# Ranking minibinder variants against ferredoxin

The target is a ferredoxin from Actinomycetes.

Target sequence: MSKVSADRELCIQAGNCVMVASEVFDQDDDGIVVVLTEDVDGQPADHAREAVKLCPASALTLQG

Starting binder: SLAMKAELRRRLSLIKIAHRNLQREAAKAAHHPKIQDVLDQLRKIGEDMAAVERSDDEDEMARILFTIGMRINTIHTLLKAMQ

This is the structural model for those sequences.
């Protein structure tokens, strides 16, 4: 079980996170990241891990 | 599907916000000798956004939106190197 967090102040609205992990991340009306579920396991955790790698501003964190 | 196309068009509308923000950031570095690389990527994002608007193919739209995301990553890296 891994825990997801996001720093909304660092987010530059690229949307890469939603494209690779739409079950974990969304964007609000300003394009800033929203975490849909903090606890991830299995395939959602794999997708969140990829989103962390693809975030240009390093706004996403995955623990565990 | 109709739901998927609506979501992809929402992604496009949010990318327009990011595009405007990056244009403003690029203007702050307009004098930098490598700024043309940033401007080239910004122009390509504009072309890609138009292609998404014209498309009715979900797979094509998704592929183009992903390409835009990677161009944003490139622009961010280039701009950071100028600071």
């Amino acid at each position: 079980m891994s825990k997801v967090s996001a720093d909304r102040e660092l987010c530059i609205q690229a949307g890469n996170c939603v494209m690779v992990a739409s079950e974990v991340f969304d964007q609000d009306d300003d394009g800033i990241v929203v975490v849909l579920t903090e606890d991830v396991d299995g395939q959602p955790a794999d997708h969140a891990r990829e989103a962390v790698k693809l975030c240009p501003a390093s706004a996403l964190t995955l623990q565990g | 599907s109709l739901a998927m196309k609506a979501e992809l068009r929402r992604r496009l509308s949010l990318i327009k916000i990011a595009h405007r923000n990056l244009q403003r950031e690029a203007a702050k570095a307009a004098h930098h000798p490598k700024i043309q690389d940033v401007l080239d990527q910004l122009r390509k994002i504009g072309e890609d956004m138009a292609a998404v608007e014209r498309s009715d193919d979900e797979d094509e739209m998704a592929r183009i939106l992903f390409t835009i995301g990677m161009r944003i990553n490139t622009i961010h890296t280039l701009l950071k190197a100028m600071q």

All structures and outcomes here are computed predictions, not measurements.

## E7I and L78M

Binder Glu7, on helix 1, sits near the target's similarly charged Asp26, while binder Leu78, on helix 3, makes no lasting contact. Assume E7I and L78M are introduced. Is binding predicted to drop?

Yes, it is predicted to drop, and no reliable binding position emerges. Removing a likely repulsion brings no net benefit, and the contacts do not explain why.

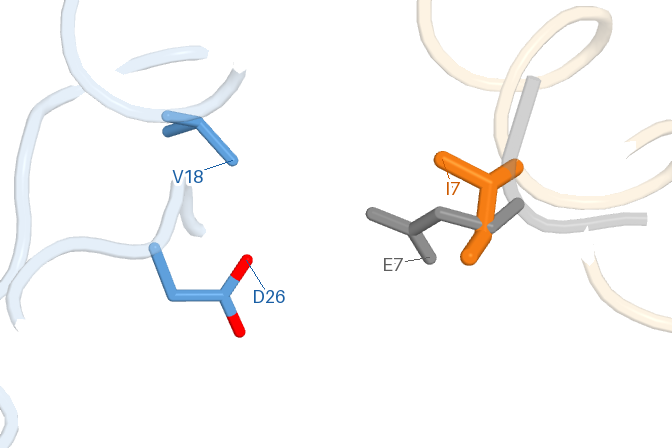
E7I near target Val18 and Asp26, with the old side chain gray, the new one orange and target residues blue. These views use one predicted model apiece and draw its polar contacts as dashes; the text counts only contacts that most of the models share.

## N73L

On binder helix 3, Asn73 hydrogen-bonds to the target's Asn16 and Leu54 backbone and rests against its Pro56. Following N73L, how does the candidate compare with the current lead?

It is predicted to bind far worse, with no dependable placement. Leucine is similar in size, but its side chain cannot hydrogen-bond, which probably explains the loss.

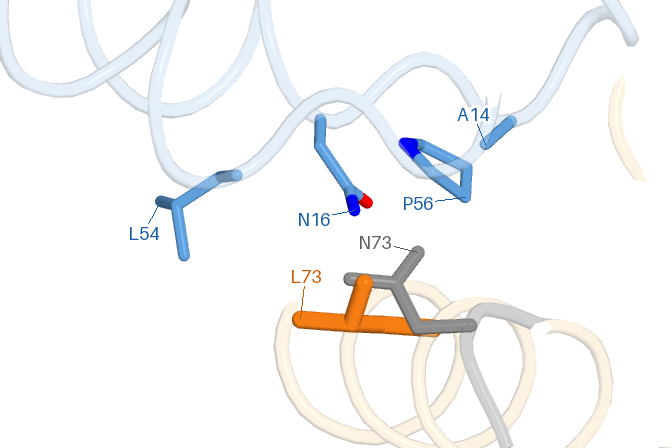
N73L with target Ala14, Asn16, Leu54 and Pro56.

## R11V and N73I

Binder Arg11, on helix 1, lies against target Val18 and Met19, forms a salt bridge with Asp26 and hydrogen-bonds to Gln27. Does R11V, together with N73I at the polar helix 3 contact, push affinity up or down?

Sharply down, in the prediction, and the docking is uncertain. Both edits remove hydrogen-bonding groups, so either could be responsible.

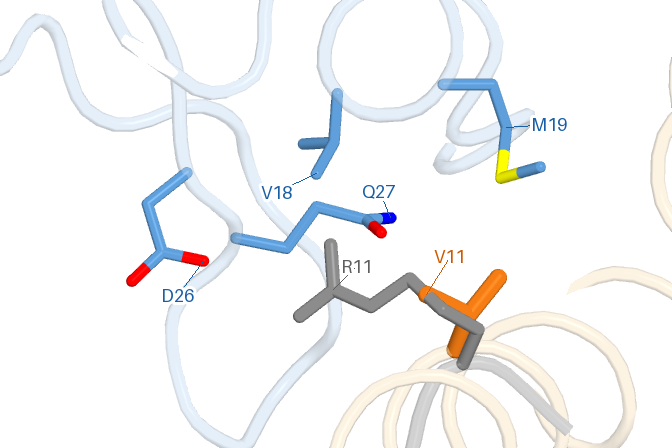
R11V, overlaid on the earlier pose, with target Val18, Met19, Asp26 and Gln27.

## R11H and H76W

Binder His76, on helix 3, touches target Ile12 and Pro56 and hydrogen-bonds to the latter's backbone. Suppose H76W accompanies R11H, which replaces the salt-bridging arginine. Is binding predicted to fall?

Yes, steeply, and no convincing complex is modelled. Histidine may be too short to reach target Asp26, or tryptophan too bulky for its site.

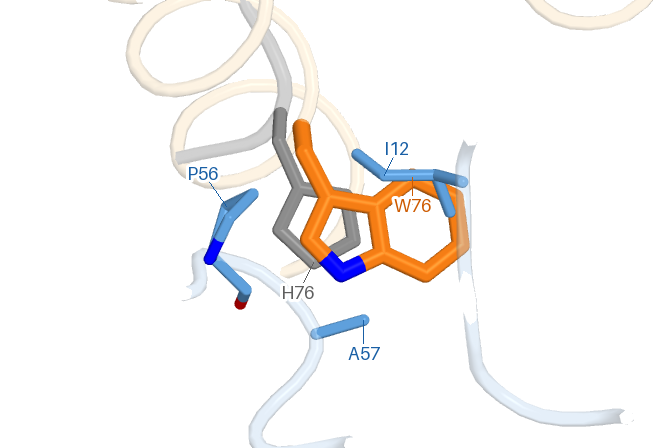
H76W with target Ile12, Pro56 and Ala57.

## E7L and Q41E

E7L removes the binder's negative charge near target Asp26, while Q41E changes a helix 2 glutamine with no persistent target contact. How does this candidate compare with the current lead?

Predicted binding is far weaker and the placement unreliable, so the starting design still leads. Both hydrophobic replacements of binder Glu7 have lost, but neither is tested alone.

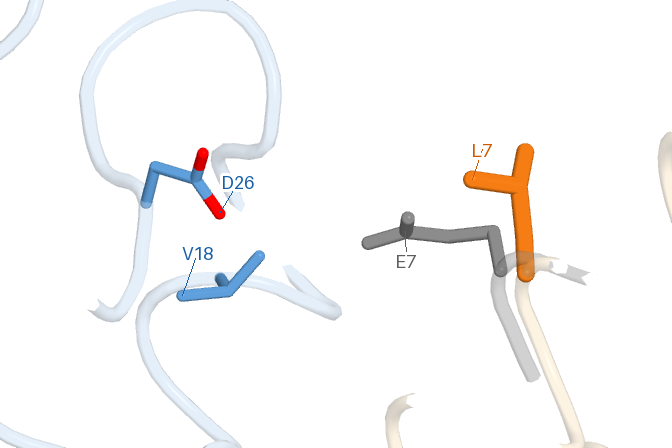
E7L near target Val18 and Asp26.

## N21R

Binder Asn21, on helix 1, hydrogen-bonds to target Gln13. Would you expect N21R to push affinity up or down?

Up, by a large predicted margin, making this the current lead. Arg21 keeps the bond to target Gln13 and adds one to the Ile12 backbone, suggesting that its longer reach suits this loop.

Elsewhere, binder Phe66 gains contact with target Asn16, and binder Ile72 with target Ile12. The binder gives up Arg11's contact with target Met19, Asn73's hydrogen bond to target Asn16 and His76's to target Pro56.

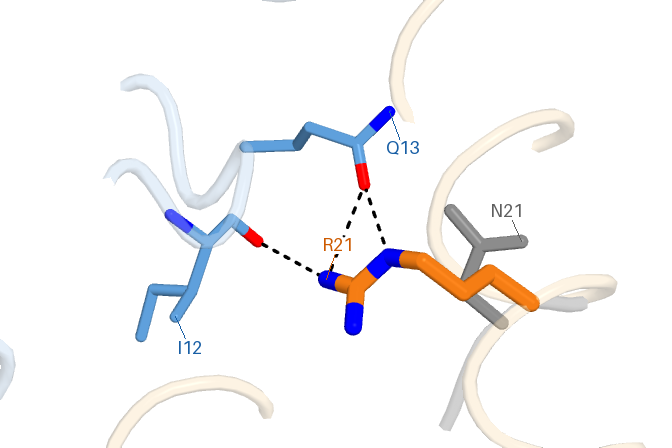
N21R with target Ile12 and Gln13.

## Q41E and H76F

Binder His76 now rests against target Ile12, Pro56 and Ala57, while binder Gln41 still lacks a steady partner. Assume Q41E and H76F are made. Is binding predicted to drop?

Yes, by a wide margin, although phenylalanine touches the same residues. Binder Arg21 shifts its backbone bond to target Cys11, and binder Asn73 regains target Asn16, but the binder's Phe66 and Ile72 lose their new contacts. Either the less polar ring or the added charge could be at fault.

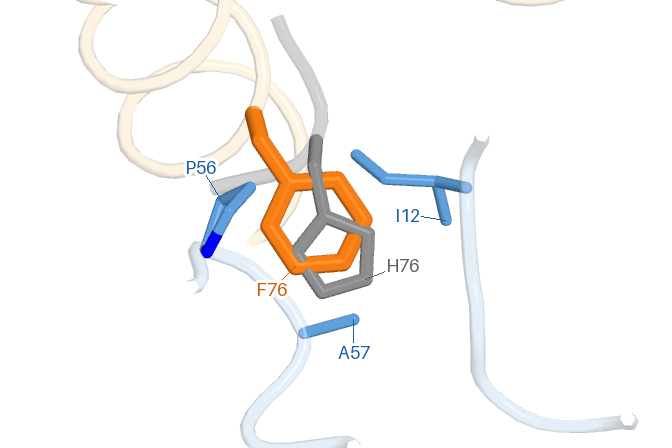
H76F with target Ile12, Pro56 and Ala57.

## I72L

Binder Ile72, on helix 3, nestles against target Ile12 and Ala14. Following I72L, how does binding compare with the current lead's?

It is predicted to be much weaker. Leucine keeps target Ala14 but loses Ile12, so isoleucine's branching near the backbone probably fits this loop better.

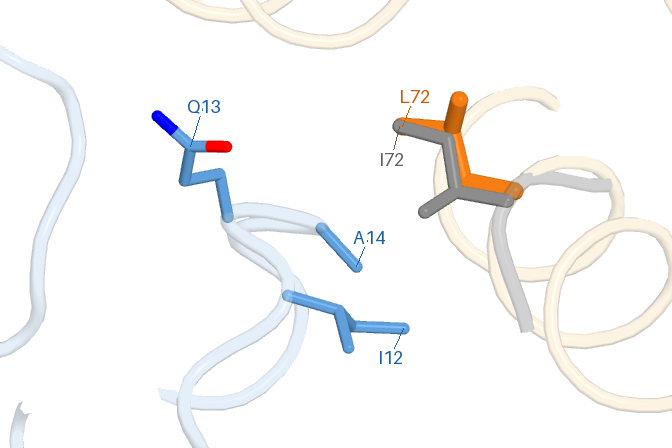
I72L with target Ile12, Gln13 and Ala14.

## G46E and H76Y

Binder Gly46, on helix 2, has no stable target contact, whereas His76 meets the target's Ile12, Pro56 and Ala57. Do G46E and H76Y move affinity up or down?

Far down, as computed. Tyrosine covers the same patch, and binder Asn73 regains target Asn16, but the binder's Phe66 and Ile72 again lose contacts. Glutamate in place of glycine might disturb the fold, though neither edit is isolated.

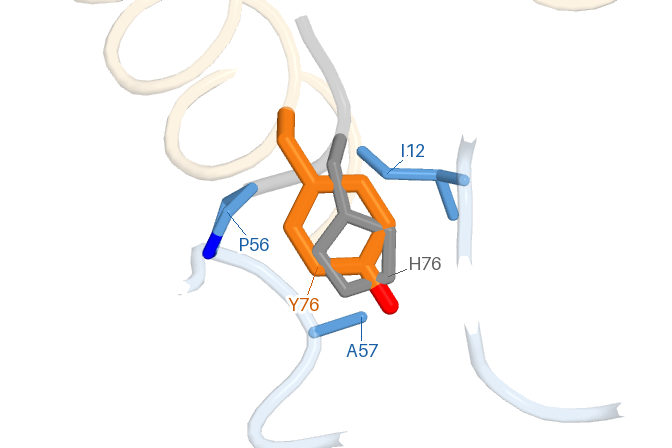
H76Y with target Ile12, Pro56 and Ala57.

## I17K

Binder Ile17, on helix 1, leans on Asp30 in an acidic target loop. If I17K is introduced, is binding predicted to weaken?

Yes, greatly. Lysine hydrogen-bonds to the backbone of target Asp29 but forms no salt bridge, and binder Ala18 loses touch with target Gln13. The lost packing apparently outweighs the new bond.

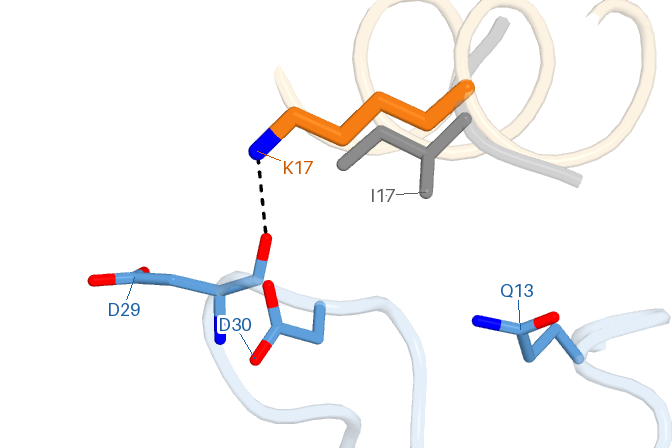
I17K with target Gln13, Asp29 and Asp30.

## L22W and H76Y

Binder Leu22, on helix 1, has no regular target partner, while His76 covers the target's Ile12, Pro56 and Ala57. Following L22W and H76Y, how does the candidate compare with the current lead?

It is predicted to bind better, and both edits join N21R. Trp22 lies against target Ile12 and hydrogen-bonds to its backbone, while binder Arg21 moves its backbone bond to target Cys11. Tyr76 keeps histidine's partners. Tryptophan's broad ring and NH donor plausibly help, but the gain belongs to the pair.

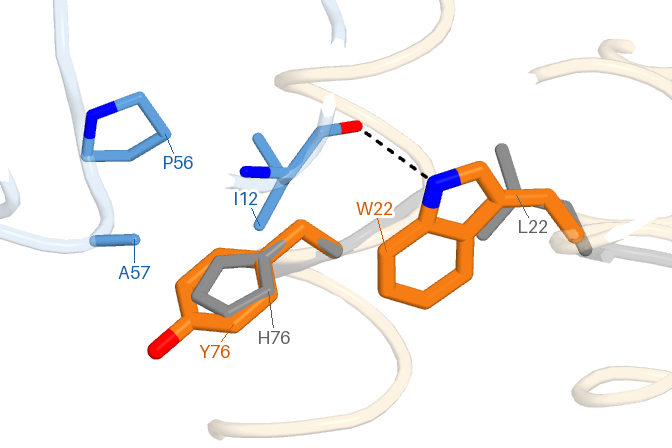
L22W and H76Y with target Ile12, Pro56 and Ala57.

## Y76L

Binder Tyr76 now spans target Ile12, Pro56 and Ala57. Does Y76L push affinity up or down?

Predicted affinity goes far down, with no trustworthy bound arrangement. Hydrophobicity alone seems insufficient, perhaps because leucine lacks a flat ring to lay against proline.

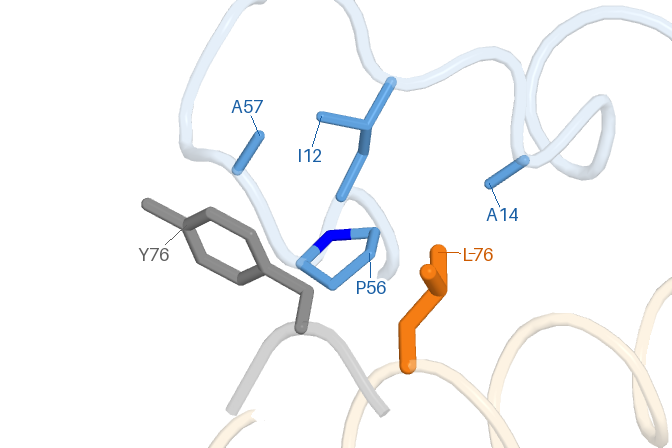
Y76L with target Ile12, Ala14, Pro56 and Ala57.

## Y76R

Assume Y76R instead replaces the binder's ring on that patch. Is binding predicted to drop?

Yes, heavily, and the placement is again uncertain. A flexible, charged side chain probably suits this nonpolar surface poorly.

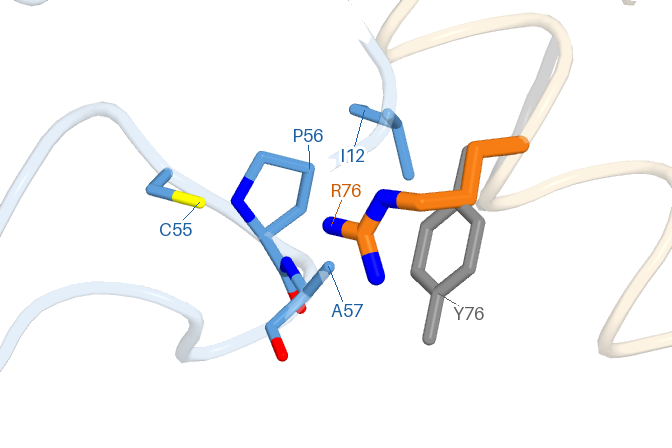
Y76R, overlaid on the earlier pose, with target Ile12, Cys55, Pro56 and Ala57.

## V52F

Binder Val52, on helix 2, makes no sustained contact with the target. Following V52F, how does the candidate compare with the current lead?

It is predicted to bind far worse. Phe52 finds no steady partner either, so the contacts offer no explanation, although its bulk might strain the helical bundle.

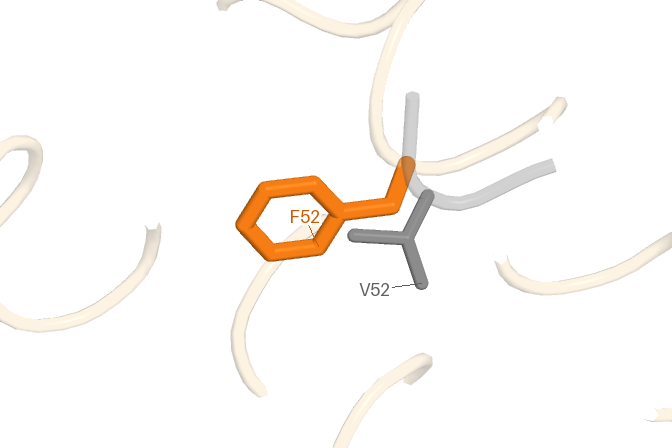
V52F, with no target residue close enough to draw.

## G69D

Binder Gly69, on helix 3, just grazes target Ala14 and Asn16. In your view, does G69D send affinity up or down?

Down, with a large predicted loss and no well-defined complex. Glycine probably lets the helix approach closely, leaving little room for a charged side chain.

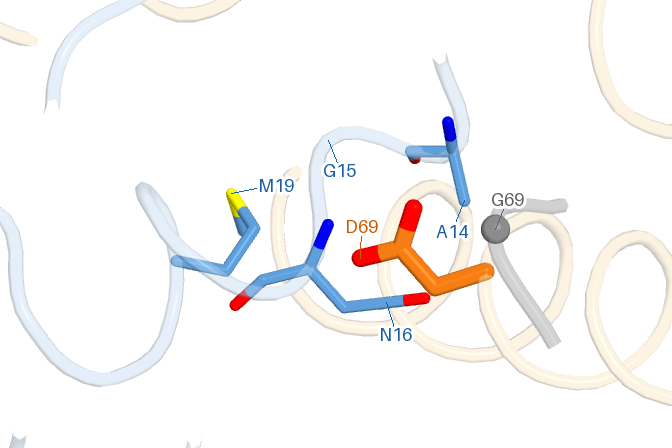
G69D, overlaid on the earlier pose, with target Ala14, Gly15, Asn16 and Met19.

## S13E and I15N

On binder helix 1, Ser13 has no consistent target contact, and Ile15 only brushes target Gln13 and Ala14. Suppose S13E and I15N are introduced. Is binding predicted to drop?

No, it is predicted to rise, and both edits are kept. Neither residue gains contacts, but binder Arg10 adds a salt bridge to target Asp29. The benefit may be indirect and cannot be assigned to either edit.

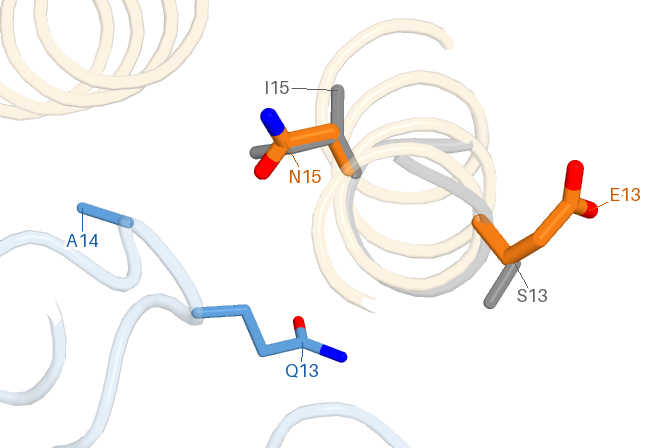
S13E and I15N with target Gln13 and Ala14.

## What this target wants from a binder

The best design carries S13E, I15N, N21R, L22W and H76Y, and is predicted to bind far better than the start.

Final binder: SLAMKAELRRRLELNKIAHRRWQREAAKAAHHPKIQDVLDQLRKIGEDMAAVERSDDEDEMARILFTIGMRINTIYTLLKAMQ

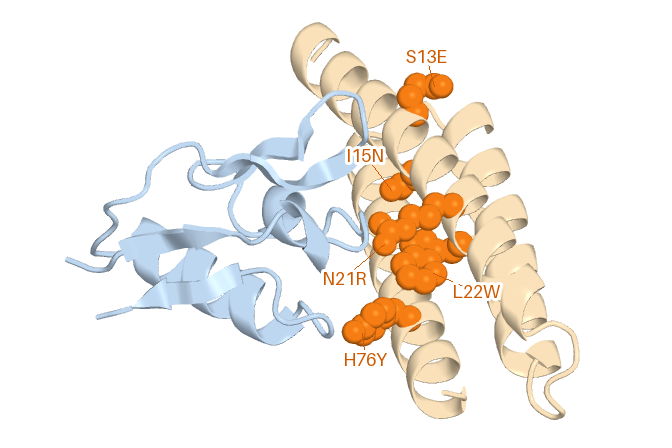
The final complex, with the target pale blue, the binder pale orange and side chains that differ from the start as orange spheres.

On binder helix 1, the predictions favor arginines at 10 and 11 facing target Asp26, with Arg10 also reaching target Asp29. Nonpolar binder residues Leu14 and Ile17 lie along the same acidic stretch. A long hydrogen-bond donor at 21 and tryptophan at 22 engage the backbone of target Cys11 and Ile12.

On binder helix 3, they favor glycine at 69, isoleucine at 72 and a hydrogen-bonding asparagine at 73, while the unvaried Phe66 and Met70 cover target Leu54. Position 76 fares best with a polar ring: histidine, or tyrosine when accompanied by Trp22.

The predictions disfavor aspartate at 69, hydrophobic replacements at 73, leucine at 72, leucine or arginine at 76, and lysine at 17 despite the nearby acids. Even away from the interface, a bulky ring at 52 is expected to weaken binding.